Designing a minibinder against a Bacillaceae methyltransferase

An arginine stood out at this site, projecting from a stretch of helix otherwise rich in alanine and glycine. It belonged to the target, methylated-DNA--protein-cysteine methyltransferase from Bacillaceae, a DNA repair protein.

The target sequence was: MRNTENVYWGSLNHQGWLLYAAATAKGLCCITLPNESFERLAEFVERHFPNANLEPNQAVLEPYLTELKEYLEGKRQKFTVPLDLRGTPFQMSVWKSLLQISYGQWATYSDIAASIGRPSAVRAVGAAIGANPVPFVVPCHRVIGKGGKLTGYRGGLDVKSALLKLENVRIPPSP

The starting minibinder had 63 residues and three helices: MSKEYKKAIKARLLELIENDLKEFNKVAKDFLKEEYGFDDFGEDDEDEEFSDEEIEFFKDFFR

Computed backbone of the complex, before any changes:
């Protein structure tokens, strides 16, 4: 029975942010946030690729990490690397909607809920955004609360604010 | 949270969603805030219960 999948991982250290990333043959499937350890990446792979062989391979990850590095340096606004997103149908619809938010732009959680045809599920949308397996590339940091509030972010508000500042996102004043 | 602790909380949440929605709401909000940064996005009323649509989402989410 041949059901083993290979998942390769590598890392990037950018100005004190140590980031781990994983990819399958189909594409990038996970990036950790600066406050997350390798254990977070391993748990994600175990959950979504339960028969996978997870092994280090920096060379396999280099195309993905190069684009991530360029983005963090402010030299890249669009990612071209392929993605292998695994989640529930609801999560997938949310993450695909996030991908429509252009660099330097933002949307509200309600905007995302409406865009996927689920305007009464704003909090479920928020949970799906928090569970985003590929931050930076799937732009969960570009989703803002009502009144311009940053509200929450799995990586912490300091990381969310840094990414918004990197992109020159202008958020209206809020209380 | 350790891996085992997170697994235990998810199992409790799946039980609560079927048996005690008020307790589910409290435990789920705490877990989601700690694990995913969930902060009841866009709404100011932190005591508001999840909608029926959101409950169905969470049945899949915590499996």
């Amino acid at each position: 029975m041949r059901n083993t999948e290979n998942v390769y991982w590598g890392s990037l250290n950018h100005q004190g942010w140590l980031l781990y990333a994983a990819a399958t043959a189909k594409g990038l499937c996970c990036i950790t946030l600066p406050n997350e350890s390798f254990e977070r990446l391993a748990e994600f792979v175990e959950r979504h690729f339960p028969n996978a062989n997870l092994e280090p391979n920096q060379a396999v990850l280099e195309p993905y990490l190069t684009e991530l590095k360029e983005y963090l340096e402010g030299k890249r606004q669009k990612f071209t690397v392929p993605l292998d997103l695994r989640g529930t149908p609801f999560q997938m619809s949310v993450w695909k909607s996030l991908l429509q938010i252009s660099y330097g732009q933002w949307a509200t959680y309600s905007d995302i809920a409406a865009s996927i045809g689920r305007p009464s599920a704003v909090r479920a949308v928020g949970a799906a955004i928090g569970a985003n397996p590929v931050p930076f590339v799937v732009p969960c940091h570009r989703v803002i609360g009502k009144g311009g509030k940053l509200t929450g972010y799995r990586g912490g508000l300091d990381v969310k604010s840094a990414l918004l500042k990197l992109e020159n996102v202008r958020i209206p004043p809020s209380p | 949270m350790s891996k085992e602790y997170k697994k235990a909380i998810k199992a409790r949440l799946l039980e609560l969603i079927e048996n005690d929605l008020k307790e589910f709401n409290k435990v789920a909000k705490d877990f989601l805030k700690e694990e995913y940064g969930f902060d009841d996005f866009g709404e100011d009323d932190e005591d508001e219960e999840f909608s029926d649509e959101e409950i169905e989402f969470f049945k899949d989410f915590f499996r």

All the structures and binding effects described here came from computation rather than experiment. Every mutation was in the binder, and each mutant was compared with the working design, the best one up to that point.

The first mutant, E48Q, left the modelled interface about as good as before. In the loop between the binder's second and third helices, E48 lay against target R123 and made a backbone hydrogen bond with it. Glutamine lost the packing but kept the bond, suggesting that the charge was dispensable. The starting sequence remained the working design.

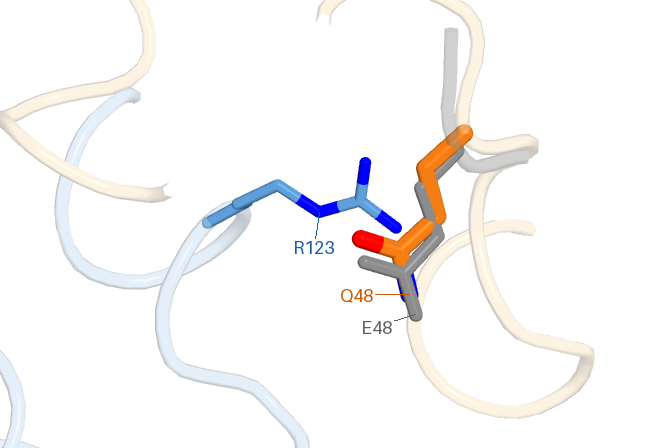
E48Q beside target R123, with the old side chain in gray, the new one in orange and target residues in blue. These views use one predicted model apiece and draw its polar contacts as dashes; the description keeps to bonds found in a majority of the models.

S51Q+E53R was predicted to destabilize the complex and was set aside. Loop residue S51 had only grazed the target, whereas E53, on the third helix, had formed a salt bridge with target R118 and a hydrogen bond with S120. The mutant could not be placed reliably, but repulsion between two arginines was a plausible cause.

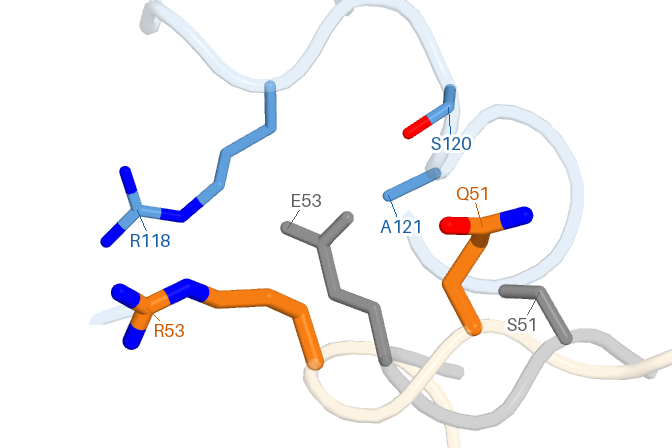
S51Q+E53R with target residues R118, S120 and A121.

E35R+F58I was expected to be a far weaker binder. E35, on the second helix, had paired with target R40, and F58, on the third, had rested on target A127. No dependable binding arrangement emerged. Reversing the charge probably turned attraction into repulsion, although the smaller, branched isoleucine may also have contributed.

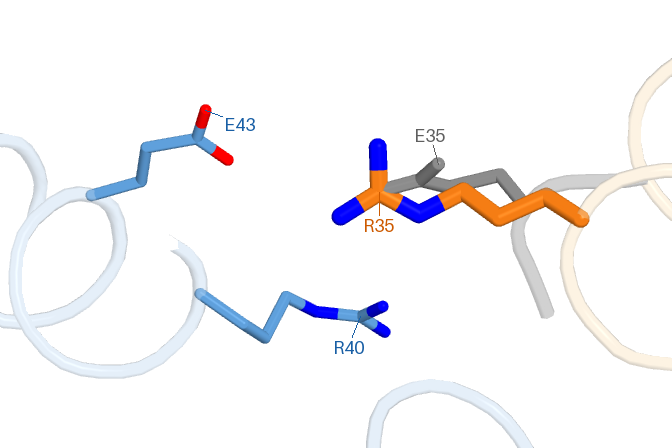
E35R near target R40 and E43.

With E49L+F61M, the modelled interface improved. Leucine preserved the loop's backbone hydrogen bond to target R123 while removing a negative charge. On the third helix, F61 had touched target A131; methionine instead met A127 and made a backbone hydrogen bond with target R47. Binder L32 also reached A127, while F57 shifted from there to target R118 and A121, and E53 lost contact with A121. Flexible methionine may have let the helices settle better, though neither mutation was tested alone. Both entered the working design.

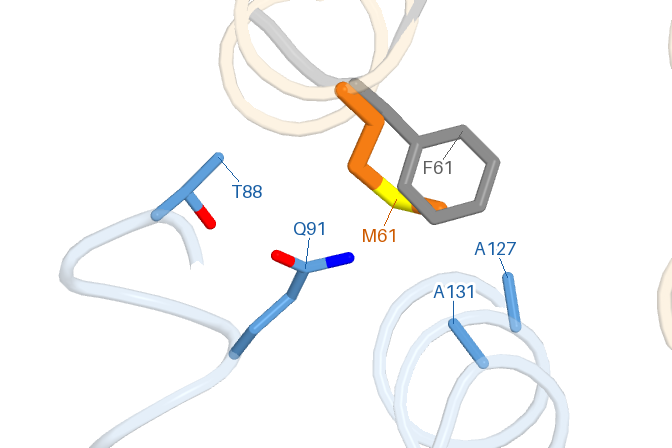
F61M among target T88, Q91, A127 and A131.

The modelled interface deteriorated sharply with F50D+E53Y. The loop's F50 had lain against target R123, and E53 had still engaged target R118 and S120. Aspartate offered no ring for packing and tyrosine no negative charge, so either loss might explain why the mutant found no convincing position.

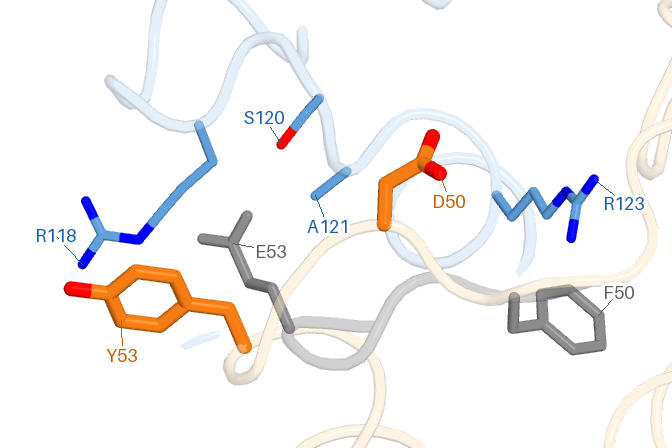
F50D+E53Y with target R118, S120, A121 and R123.

S51Y+E54Y was predicted to destabilize the complex severely, leaving its geometry uncertain. Unlike the peripheral S51, E54 on the third helix had been closely engaged: it packed against target A121, R123 and A124, formed a salt bridge with R123, and hydrogen bonded to the backbone of R123 and A124. A carboxylate suits the exposed amide groups near the start of a helix, and tyrosine probably could not substitute.

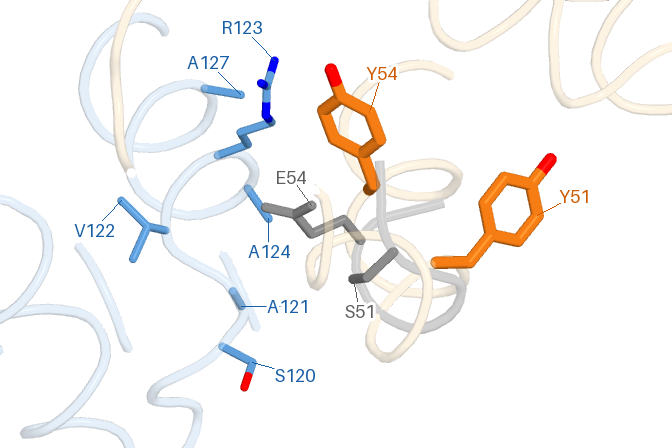
S51Y+E54Y beside target residues S120 through A124, and A127.

K10R, on the first helix, was expected to give a stronger binder. Lysine had sat near the similarly charged target R47. Arginine kept that proximity but also packed against it. The flat ends of two arginines can stack despite their charges, which may account for the gain. R10 joined the working design.

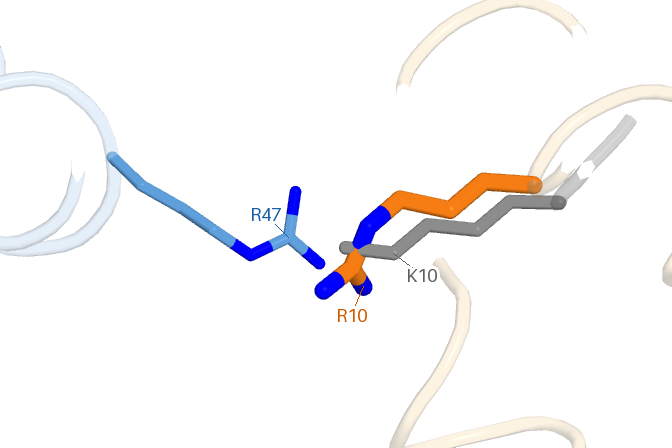
K10R next to target R47.

G42S+E54W made the modelled interface deteriorate greatly, and no trustworthy complex was obtained. Loop residue G42 had scarcely reached target K149 and T151, while tryptophan removed the E54 carboxylate that bonded to the target's backbone. This again pointed toward E54, although replacing glycine could also have strained the loop.

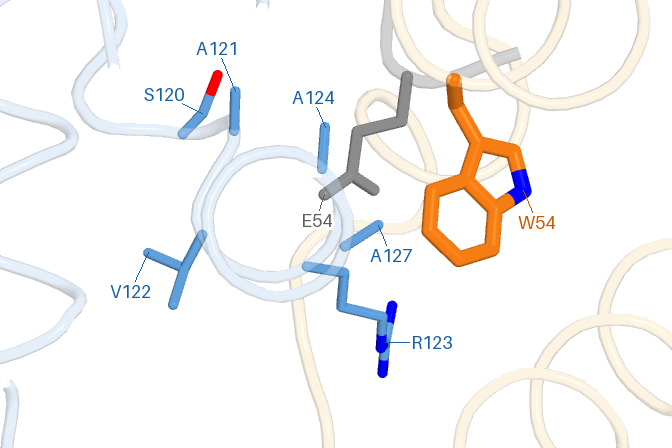
E54W with target residues S120 through A124, and A127.

Y36W+F58L was predicted to stabilize the complex. On the second helix, Y36 had covered target G130 and A131, and tryptophan extended that coverage to A127. Such small residues leave a flat surface that plausibly suited a broad ring. Meanwhile, leucine gave up most of F58's packing against target A124 and A127. Binder G37 gained a hydrogen bond to the backbone of target Y153, E54 gained one to that of V122, and M61 reached target Q91. In exchange, E54 lost its salt bridge and F41 left target G126. The mutations were carried forward together.

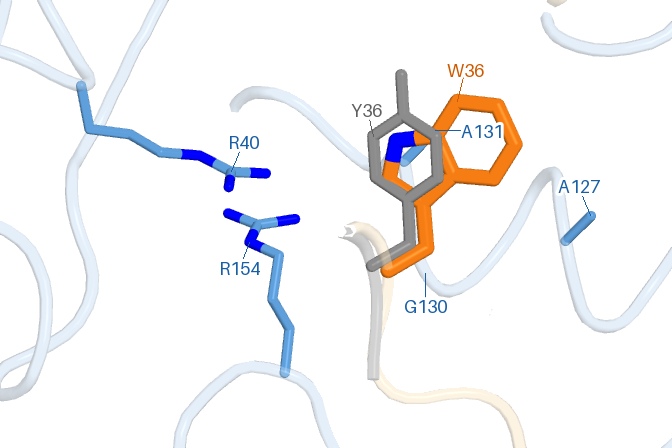
Y36W among target R40, A127, G130, A131 and R154.

R10A+L58I was expected to be a much weaker binder, and its placement was unresolved. Alanine was too short to reproduce R10's packing against target R47. Since L58 had only brushed target A127, the lost arginine seemed the likelier cause, but isoleucine is also less comfortable in a helix than leucine.

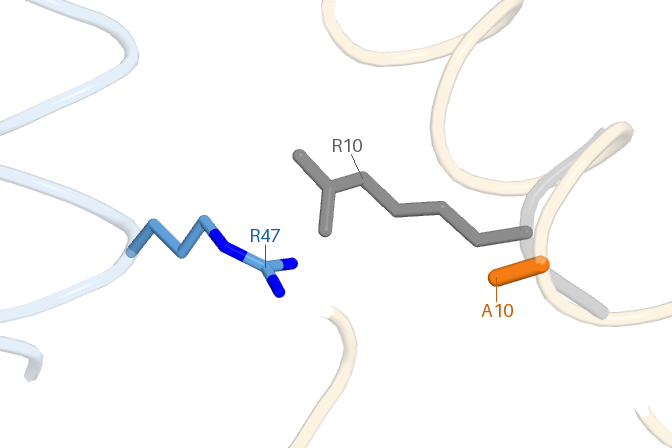
R10A near target R47, with the mutant laid onto the earlier design's pose.

For R10K+W36F, the prediction was a strongly destabilized complex. Lysine stayed near target R47 without packing against it, and phenylalanine covered target G130 and A131 but missed A127. Binder M61 also slipped from target Q91 and A128. New contacts elsewhere, including a restored E54 salt bridge, apparently did not compensate.

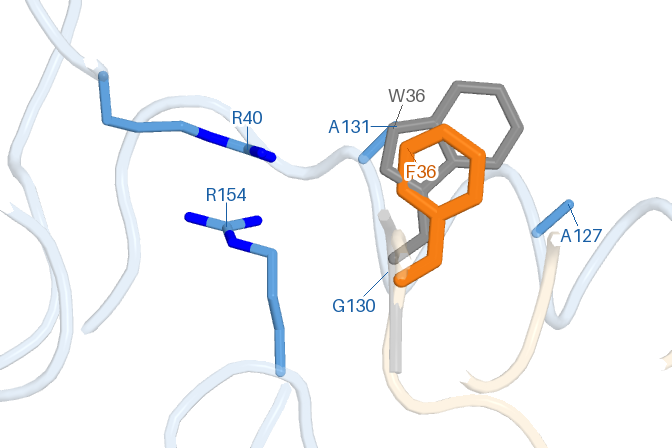
W36F, from R10K+W36F, with target R40, A127, G130, A131 and R154.

W36F+L49M was expected to bind about as well as the working design, which was retained. Phenylalanine again missed target A127, and methionine largely let go of target R123, but binder D44 gained a salt bridge with target K146 and E48 a backbone hydrogen bond with R123. Phenylalanine was thus tolerable in this setting, hinting that R10K had mattered in the preceding mutant.

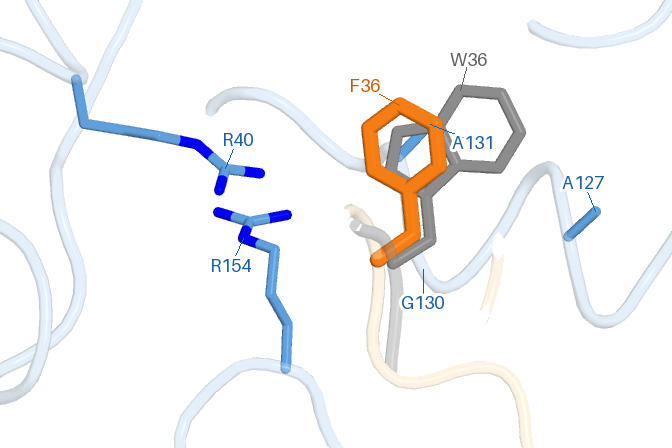
W36F, from W36F+L49M, with target R40, A127, G130, A131 and R154.

With F57D+M61F, the modelled interface deteriorated badly. F57 had nestled among target F90, R118, A121 and A124. Aspartate still touched F90 and formed a salt bridge with R118, but abandoned both alanines. Phenylalanine at binder position 61 packed broadly, yet the backbone hydrogen bond to target R47 disappeared, and W36 lost target A127. Putting a charge into a largely nonpolar patch may have cost more than the salt bridge repaid.

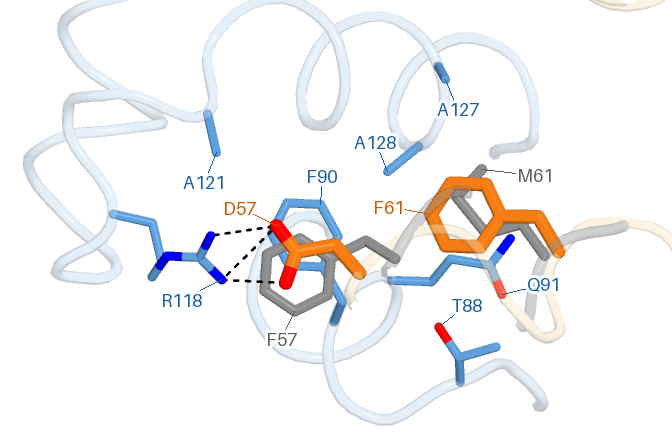
F57D+M61F among target T88, F90, Q91, R118, A121, A127 and A128.

F62H alone was predicted to destabilize the complex greatly, with no reliable docked structure. F62, on the third helix, had made only glancing contact with target R47, so the contacts did not explain the result. Perhaps its hydrophobic ring supported the binder's own fold.

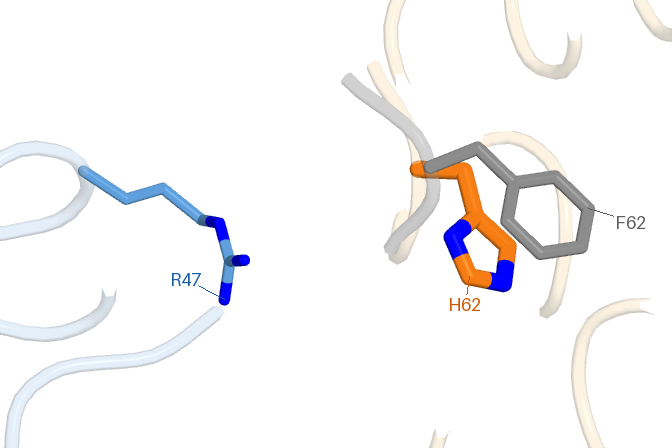
F62H beside target R47.

A far weaker binder was expected from W36I+F62W. Isoleucine retained target A127 and G130 but uncovered A131, and binder E35 lost its backbone hydrogen bond to target R40. New backbone hydrogen bonds, from I36 to target R154 and from W62 to target R47, did not rescue the mutant, nor did added salt bridges. Position 36 may have needed a flat ring, or tryptophan may have crowded position 62.

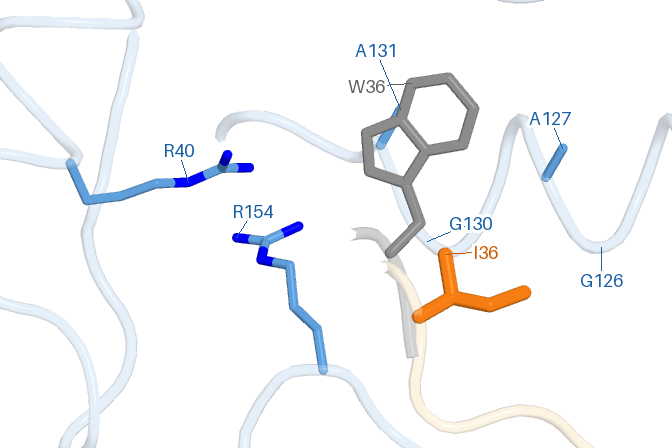
W36I with target R40, G126, A127, G130, A131 and R154.

E35K+F41N caused a large deterioration in the modelled interface. E35 had held target R40 through a salt bridge and a backbone hydrogen bond; lysine lost both and set a positive charge beside it. In the loop, F41 had packed and hydrogen bonded with target R123, whereas asparagine leaned on target Y109. Either change could have hurt, and the charge reversal echoed E35R.

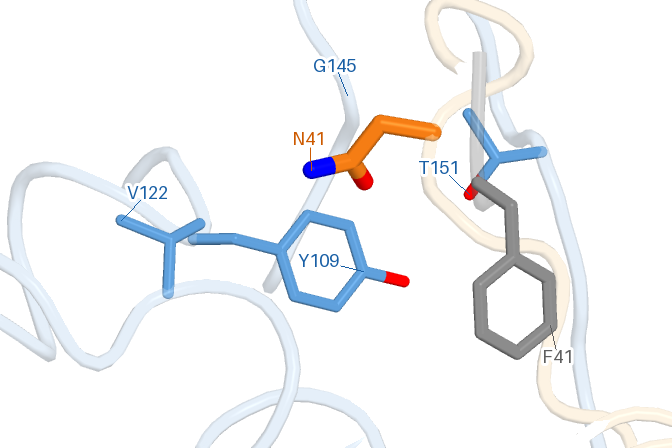
F41N near target Y109, V122, G145 and T151, with the old binder laid onto the new pose.

K3Y+F57Y left the predicted stability essentially unchanged and was not adopted. On the first helix, Y3 traded lysine's salt bridge with target E46 for packing against it. Y57 kept a ring against target F90, A121 and A124, and hydrogen bonded to R118 instead of resting on it. These exchanges appeared to balance.

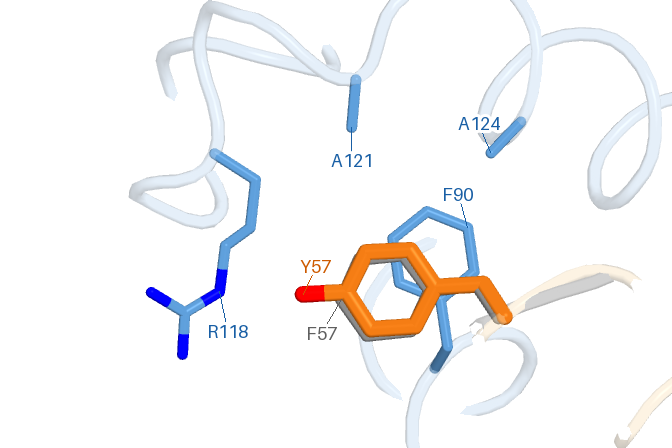
F57Y among target F90, R118, A121 and A124.

The best design overall therefore carried K10R+Y36W+E49L+F58L+F61M. It was expected to be a far stronger binder than the start, and its interface was modelled with confidence.

Its sequence was: MSKEYKKAIRARLLELIENDLKEFNKVAKDFLKEEWGFDDFGEDDEDELFSDEEIEFLKDMFR

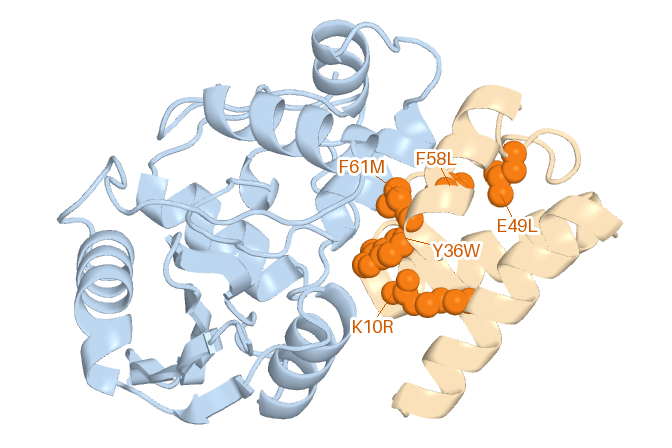
The final complex, with the target in pale blue, the binder in pale orange and side chains that differ from the start as orange spheres.

What did this target want from a binder? The predictions favored acidic side chains at binder positions 35 and 53, facing target R40 and R118, and glutamate at 54, bonding to the target backbone from V122 to A124. They favored aromatic rings over the target's small residues: tryptophan at 36 across A127, G130 and A131, and phenylalanine or tyrosine at 57 over A121 and A124. Arginine was preferred at 10, against target R47. The favored design also placed flexible methionine at 61, kept phenylalanine at 62, and surrounded target R123 with the nonpolar F38, F41, L49 and F50.

Although most mutations came in pairs, the predictions argued against positive charges at 35 or 53, bulky aromatics at 53 or 54, polar replacements for the rings at 41, 50 and 62, aspartate at 57, and isoleucine at 36 or 58.